Substitutions in an antibody against a GNAT family N-acetyltransferase

An aspartate on a helix, met by arginine and tyrosine side chains from an antibody light chain, is the most distinctive residue of this site. It belongs to the target, a GNAT family N-acetyltransferase from Alphaproteobacteria. All structures and outcomes described here are computed predictions about the interface, not measurements.

The target sequence, which may be one domain of the protein: MRIEQAIAIAKHDEHRLVRFMERRSRFLDGLDWDALPEQTAREASMLDDLLDADLAESASYVTWLEGCVAMGVEDIVGVVRFEPGPRPWQLAWVTL

The starting antibody Fv: VH: EVQLVESGGGLVKPGGSLRLSCAASGFDFGFPYMHWVRQTPEKRLEWVATINYVGDKIYFPDSVKGRFTISRDNAKNSLYLQMNSLRAEDTAVYYCARLNFYLEDGTVKYMDVWGQGTTVTVSS VL: DIVMTQTPLSLSVTPGQPASISCKSSQRLRDRNSYGRVNWYLQKPGQSPQLLIYYISDRASGVPDRFSGSGSGTDFTLKISRVEAEDVGVYYCMQRGEYPLTFGGGTKVEIK

Modelled complex:
């Protein structure tokens, strides 16, 4: 695939992840954290850290692709995708 | 394997300046957050600076704010700490550190990589 | 700033015996940003700090199961069920929920 197309896809995924995190953040800010069960609060905190790590990795990937363009790369085999939403293993964490 | 190597430490007079470098090797396209942490002669650990990958989130404690700046060069996998107006209290071993979360087989894992440190001595 | 107060300052332990280290925060770590964000580190002699425990109770990769963490609110504990010679060093708690990031003062563990 053309590297410019891969960059566009990677930037689109990053934007989707940002929007998901903003919606989640508004929901979490509305909770009474003192009233949450301890395990639920801990799991919500862990998911926040994972989403922050995913966003940072998504941004890192975009920067890396742009660096490849500067090095003269024109084509790549495929693009790494970053999808918003709960991970399958984390669905129990957001359910109360 | 990911390795972090600090350099640029040395002896400097109060009011002087030093620039520390941290080179990452062994793996990956980036590290989401990088930190500088110092260890005083009394063996206290003190956080000194944090920068995210993009460089738009930068944090300092009040003790160094305005005197230190942090930057990174992602193309070189390098992290920098510019230290100005140095004081005796800044005498420490300076570590760079990477913290990262990832999934492995459906389990959250936390990777913590520290360099070996570079010594800064601020003395008359 | 959140102060992390460790006790004791030092432990002298007979090999095979348990050890317990306390870390108390000056504020409750119960808001959205701070909940569960307490780590434990070991610095062995001549080495850099290494992560033992994250999220209060999760062991880092390669850390033996004789290490366990617990706590909530302001009170956090690291336990070593049977101290071994390789466990010698200085232990630090750390909070990363709120800037500035802060460490405990350290607990030196020695073999008696």

Binder residues carry H: for the heavy chain or L: for the light chain, and target residues have no prefix. Numbering runs sequentially along each chain.

In the starting model, that aspartate, D49, forms salt bridges with L:R37 and L:R96 and a hydrogen bond with L:Y55. The heavy chain rests against L50, A53, A59 and R87. Each variant makes one substitution in the best design so far and is compared with it.

H:V54Y replaces a CDR-H2 valine that only grazes A59. Note on this substitution: predicted binding goes up. The tyrosine lies against E14, L55 and A59 and forms a hydrogen bond with E14. Its length probably lets it cover surface that valine cannot reach while bringing a hydroxyl to the carboxylate. Elsewhere, H:F27 and H:F29 pick up contact with W93, and H:P32 with D52. H:V54Y is carried forward.

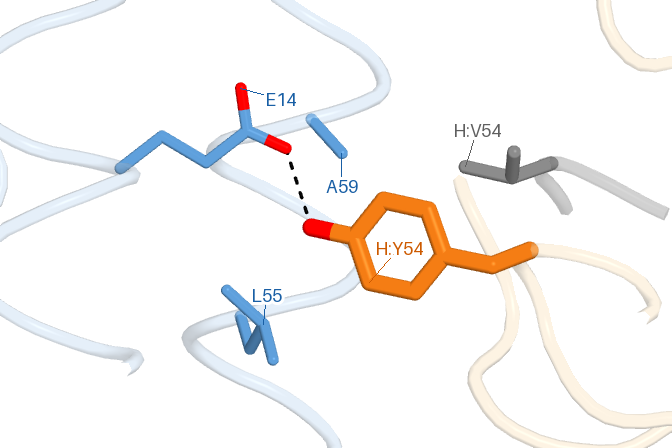
H:V54Y with E14, L55 and A59, showing the old side chain in gray, the new one in orange and target residues in blue. Each close-up shows one of several predicted models, with close polar atoms joined by dashes; some don't hold up in repeat predictions, and the text doesn't count them.

H:Y53F removes the hydroxyl from the neighboring tyrosine, which sits against A56, A59 and S60 and hydrogen-bonds to the S60 backbone. Predicted binding with H:Y53F worsens. The phenylalanine keeps no consistent contact with the target, although the ring is the same size. This suggests that the hydrogen bond helps hold the ring against the helix. The tyrosine stays.

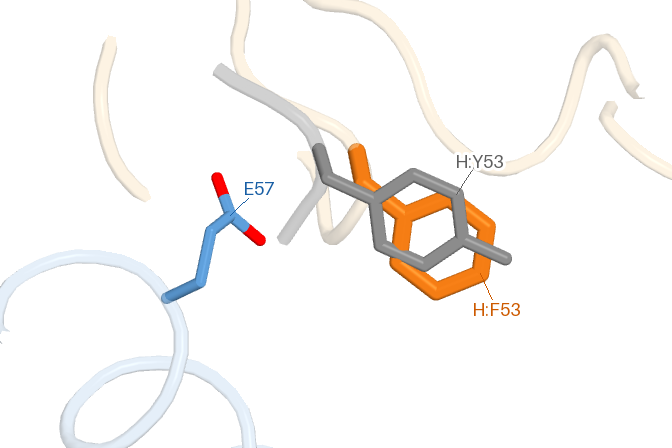
H:Y53F near E57, with the previous binder overlaid on the new pose.

H:F101M puts a flexible side chain in place of a CDR-H3 ring that leans on D49. If H:F101M is applied to the binder, binding is expected to go down. Methionine touches both D49 and L50, so its own contacts do not explain the decline. A flexible chain may cost more to hold in place than a ring, and the CDR-H1 contacts with W93 also disappear. The phenylalanine is kept.

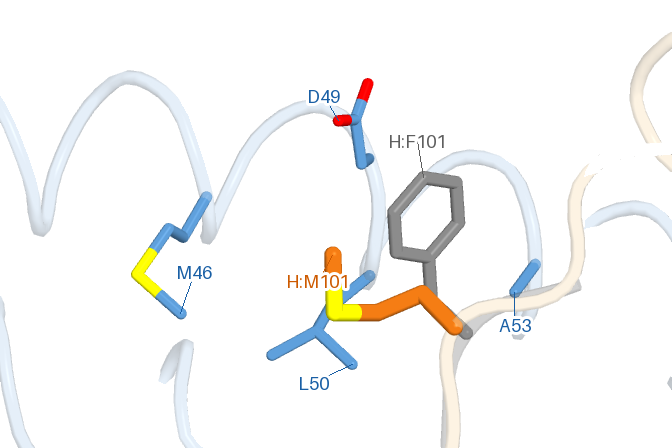
H:F101M with target residues M46, D49, L50 and A53.

H:Y33K introduces a positive charge in CDR-H1, where the tyrosine rests against D52. Note on H:Y33K: modelled binding goes down. The lysine only brushes D52 and forms no salt bridge with it. A nearby opposite charge helps most when the geometry lets the groups pair, and here the binder appears to give up the ring's packing for little in return. The substitution is dropped.

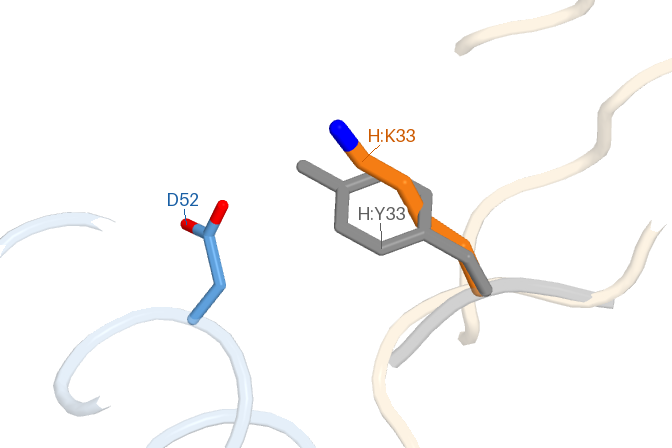
H:Y33K beside target residue D52.

L:R30F exchanges a CDR-L1 arginine, salt-bridged to D34, for an aromatic ring. Binding with L:R30F holds in the prediction. The phenylalanine settles against D34 instead. Either this packing makes up for the lost charge pair, or the pair contributes little, as is common for salt bridges open to water. With no clear gain, the best design so far retains the arginine.

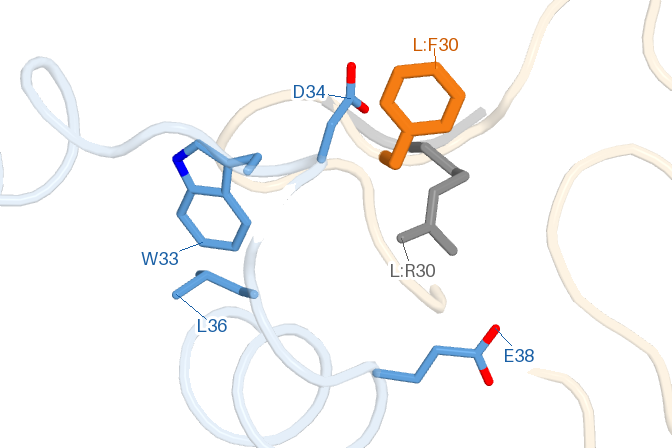
L:R30F with target residues W33, D34, L36 and E38.

L:R32V shortens another CDR-L1 arginine. This one lies along S25, L28 and W33, hydrogen-bonds to S25 and forms salt bridges with D29 and D48. If L:R32V is applied, binding is predicted to fall sharply. Valine retains only the contact with W33. Arginine seems to suit this spot along its whole length, with a hydrocarbon stem for the nonpolar residues and a charged tip for the aspartates, and it remains in place.

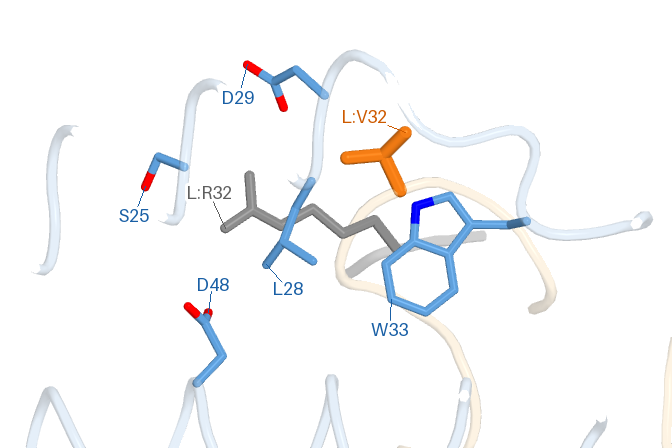
L:R32V with target residues S25, L28, D29, W33 and D48.

H:G30H adds a ring to a CDR-H1 position where glycine just skims A56, E57 and S60. Note on H:G30H: computed binding goes down by a large margin. Despite its size, the histidine finds no lasting contact, and H:F27 and H:F29 lose W93. The loop may need glycine's small size or backbone freedom to sit close to the helix. The glycine is retained.

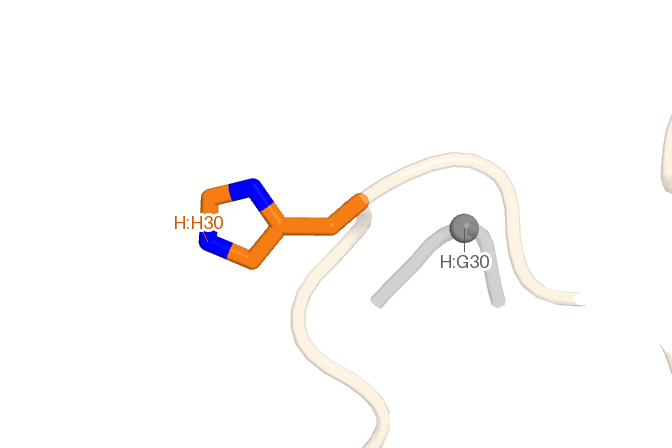
H:G30H, with the previous binder overlaid on the new pose and no target residue near enough to draw.

H:Y54T places a small polar residue where the tyrosine contacts E14, L55 and A59 and hydrogen-bonds to E14. Modelled binding with H:Y54T worsens. Threonine makes only glancing contact with A59, much as valine does, and H:Y53 loses its bond to the S60 backbone. A hydroxyl alone is apparently not enough without the reach and surface of the ring. H:Y54 stays.

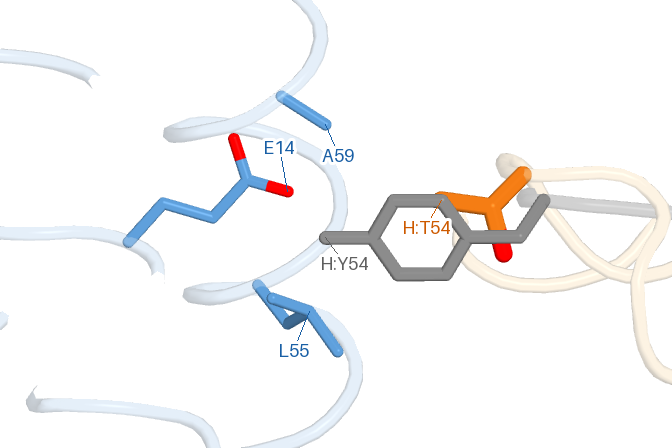
H:Y54T with target residues E14, L55 and A59.

H:G30N tries a compact amide at the glycine lying close to A56, E57 and S60. If this substitution is made, binding is expected to go down. Asparagine does rest against S60, but H:F27 and H:F29 again part from W93. The penalty is milder than with histidine, which fits a position with little room for a side chain. The design keeps its glycine.

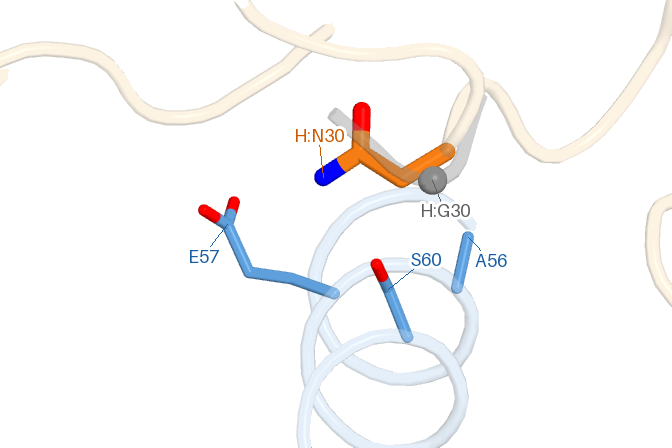
H:G30N with target residues A56, E57 and S60.

H:Y33S keeps a hydroxyl but removes the CDR-H1 ring that lies against D52. Note on H:Y33S: predicted binding drops steeply. Serine has no stable contact with the target. Tyrosine covers D52, lysine grazes it and serine misses it, and the predictions fall in the same order, so filling this space probably matters. The tyrosine remains.

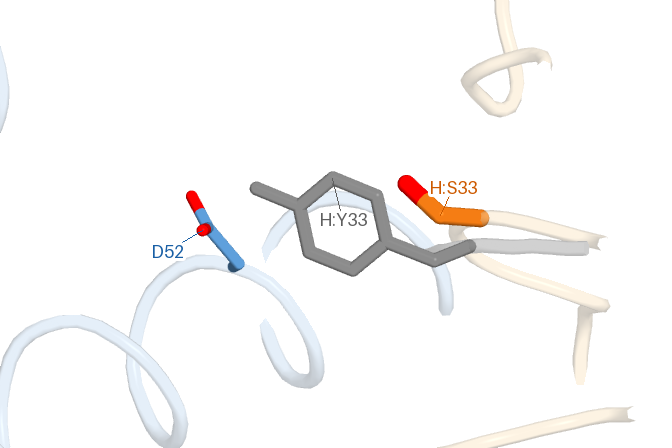
H:Y33S beside target residue D52.

H:F29Y adds a hydroxyl to a CDR-H1 phenylalanine that touches L91 and W93. Computed binding with H:F29Y holds about level. The tyrosine gives up those contacts and lightly meets E57 and S60. Since that exchange costs little, the packing near the end of the target chain is probably not a major anchor. The substitution is not carried forward.

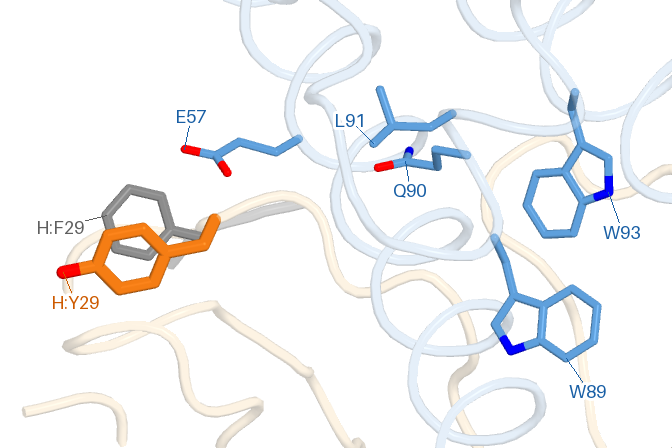
H:F29Y with target residues E57, W89, Q90, L91 and W93.

L:Y55E brings an acid into CDR-L2. The tyrosine there lies against M46, hydrogen-bonds to D49 and uses its own backbone to bond with R42. If L:Y55E is applied, binding is predicted to go down substantially. Those interactions vanish, and the glutamate sits close to the negatively charged D49. Repulsion likely compounds the loss of packing and hydrogen bonding. L:Y55 is kept.

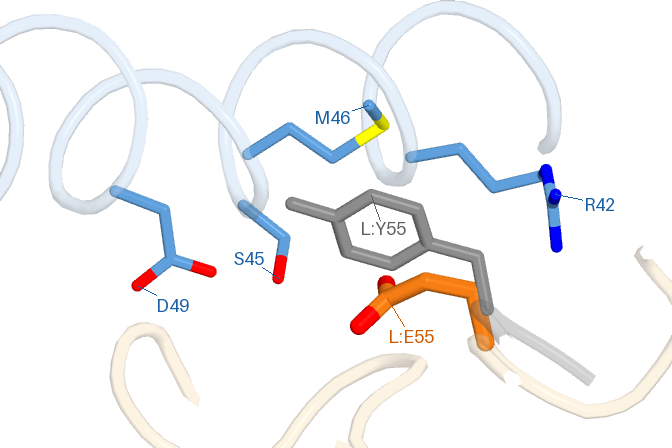
L:Y55E with target residues R42, S45, M46 and D49.

H:Y102L swaps a CDR-H3 tyrosine that leans on W89 for a branched aliphatic residue. Note on H:Y102L: expected binding goes down. Leucine makes no persistent contact with the target, and no other contacts change. The simplest reading is that the longer, flat ring meets the tryptophan in a way leucine cannot. The tyrosine stays.

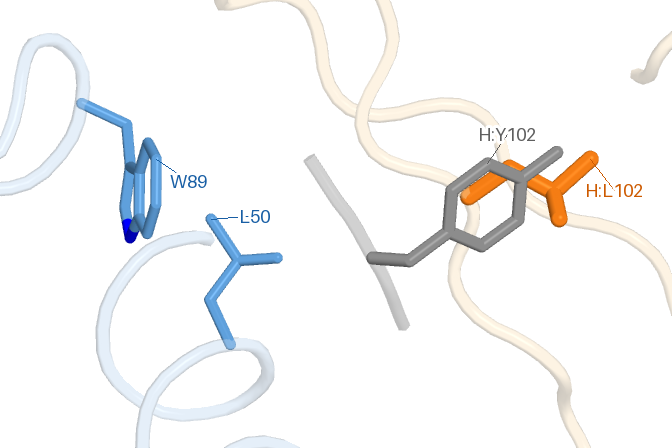
H:Y102L with target residues L50 and W89.

H:L99T puts a smaller, more polar residue at the base of CDR-H3, where leucine has no regular contact with the target. Predicted binding with H:L99T improves. Threonine does not engage the target either. Elsewhere, H:F29 gains packing with E57 and L:Y55 with D49, while H:F27 loses W93 and H:Y53 loses its bond to the S60 backbone. These mixed shifts do not explain the gain, which may come from a change in how the loop sits. H:L99T is carried forward.

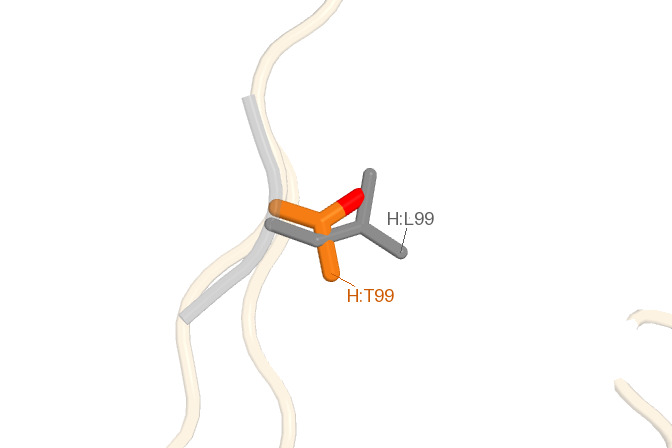
H:L99T, with no target residue near enough to draw.

L:R32S puts a small hydroxyl group in place of the arginine that pairs with D29 and D48, bonds to S25 and lies along L28 and W33. In the best design so far, this arginine is also near the target's positively charged R24. If L:R32S is applied, binding is expected to go down. Serine only brushes W33. Any relief from R24, and a new salt bridge between L:R37 and D48, apparently fall short of replacing the lost interactions. The decline is smaller than with valine, though the two variants have different parent designs. The arginine is retained.

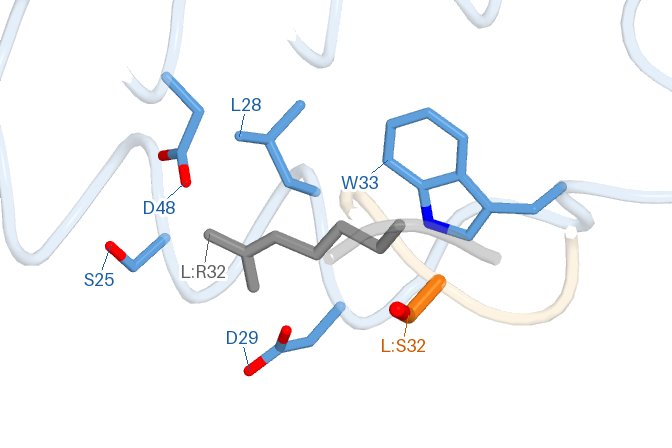
L:R32S with target residues S25, L28, D29, W33 and D48.

The best design overall combines H:V54Y and H:L99T. Its predicted binding is far better than that of the start, and its interface is modelled with moderate confidence.

Its sequence: VH: EVQLVESGGGLVKPGGSLRLSCAASGFDFGFPYMHWVRQTPEKRLEWVATINYYGDKIYFPDSVKGRFTISRDNAKNSLYLQMNSLRAEDTAVYYCARTNFYLEDGTVKYMDVWGQGTTVTVSS VL: DIVMTQTPLSLSVTPGQPASISCKSSQRLRDRNSYGRVNWYLQKPGQSPQLLIYYISDRASGVPDRFSGSGSGTDFTLKISRVEAEDVGVYYCMQRGEYPLTFGGGTKVEIK

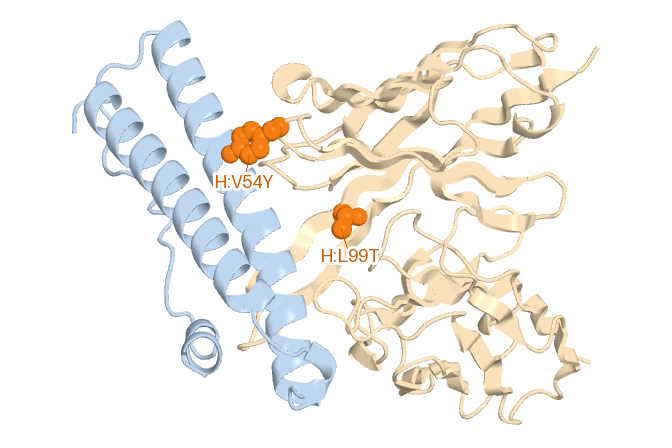
The final complex, with the target in pale blue, the binder in pale orange and the side chains from H:V54Y and H:L99T as orange spheres.

Against this target, the predictions favor a light chain that brings positive charge to the acidic helical surface. The clearest case is arginine at L:32, long enough to lie along L28 and W33 while pairing with D29 and D48. Around D49 they favor tyrosine over an acid at L:55. L:R37 and L:R96 also pair with D49, and L:D58 with R42, although no variant tests them.

On the heavy chain, the predictions favor aromatic side chains: tyrosine at H:54 to reach E14 and cover L55 and A59, tyrosine at H:53 along A56 to S60, tyrosine at H:33 against D52, phenylalanine at H:101 and tyrosine at H:102. They also prefer glycine at H:30 and threonine over leucine at H:99, possibly for the sake of loop shape. L:30 and H:29 each tolerate the aromatic replacement tried. The changes to avoid are shortening L:R32, placing negative charge beside D49, adding bulk at H:30, removing the hydroxyl of H:Y53, and trading the interface rings for short or flexible side chains.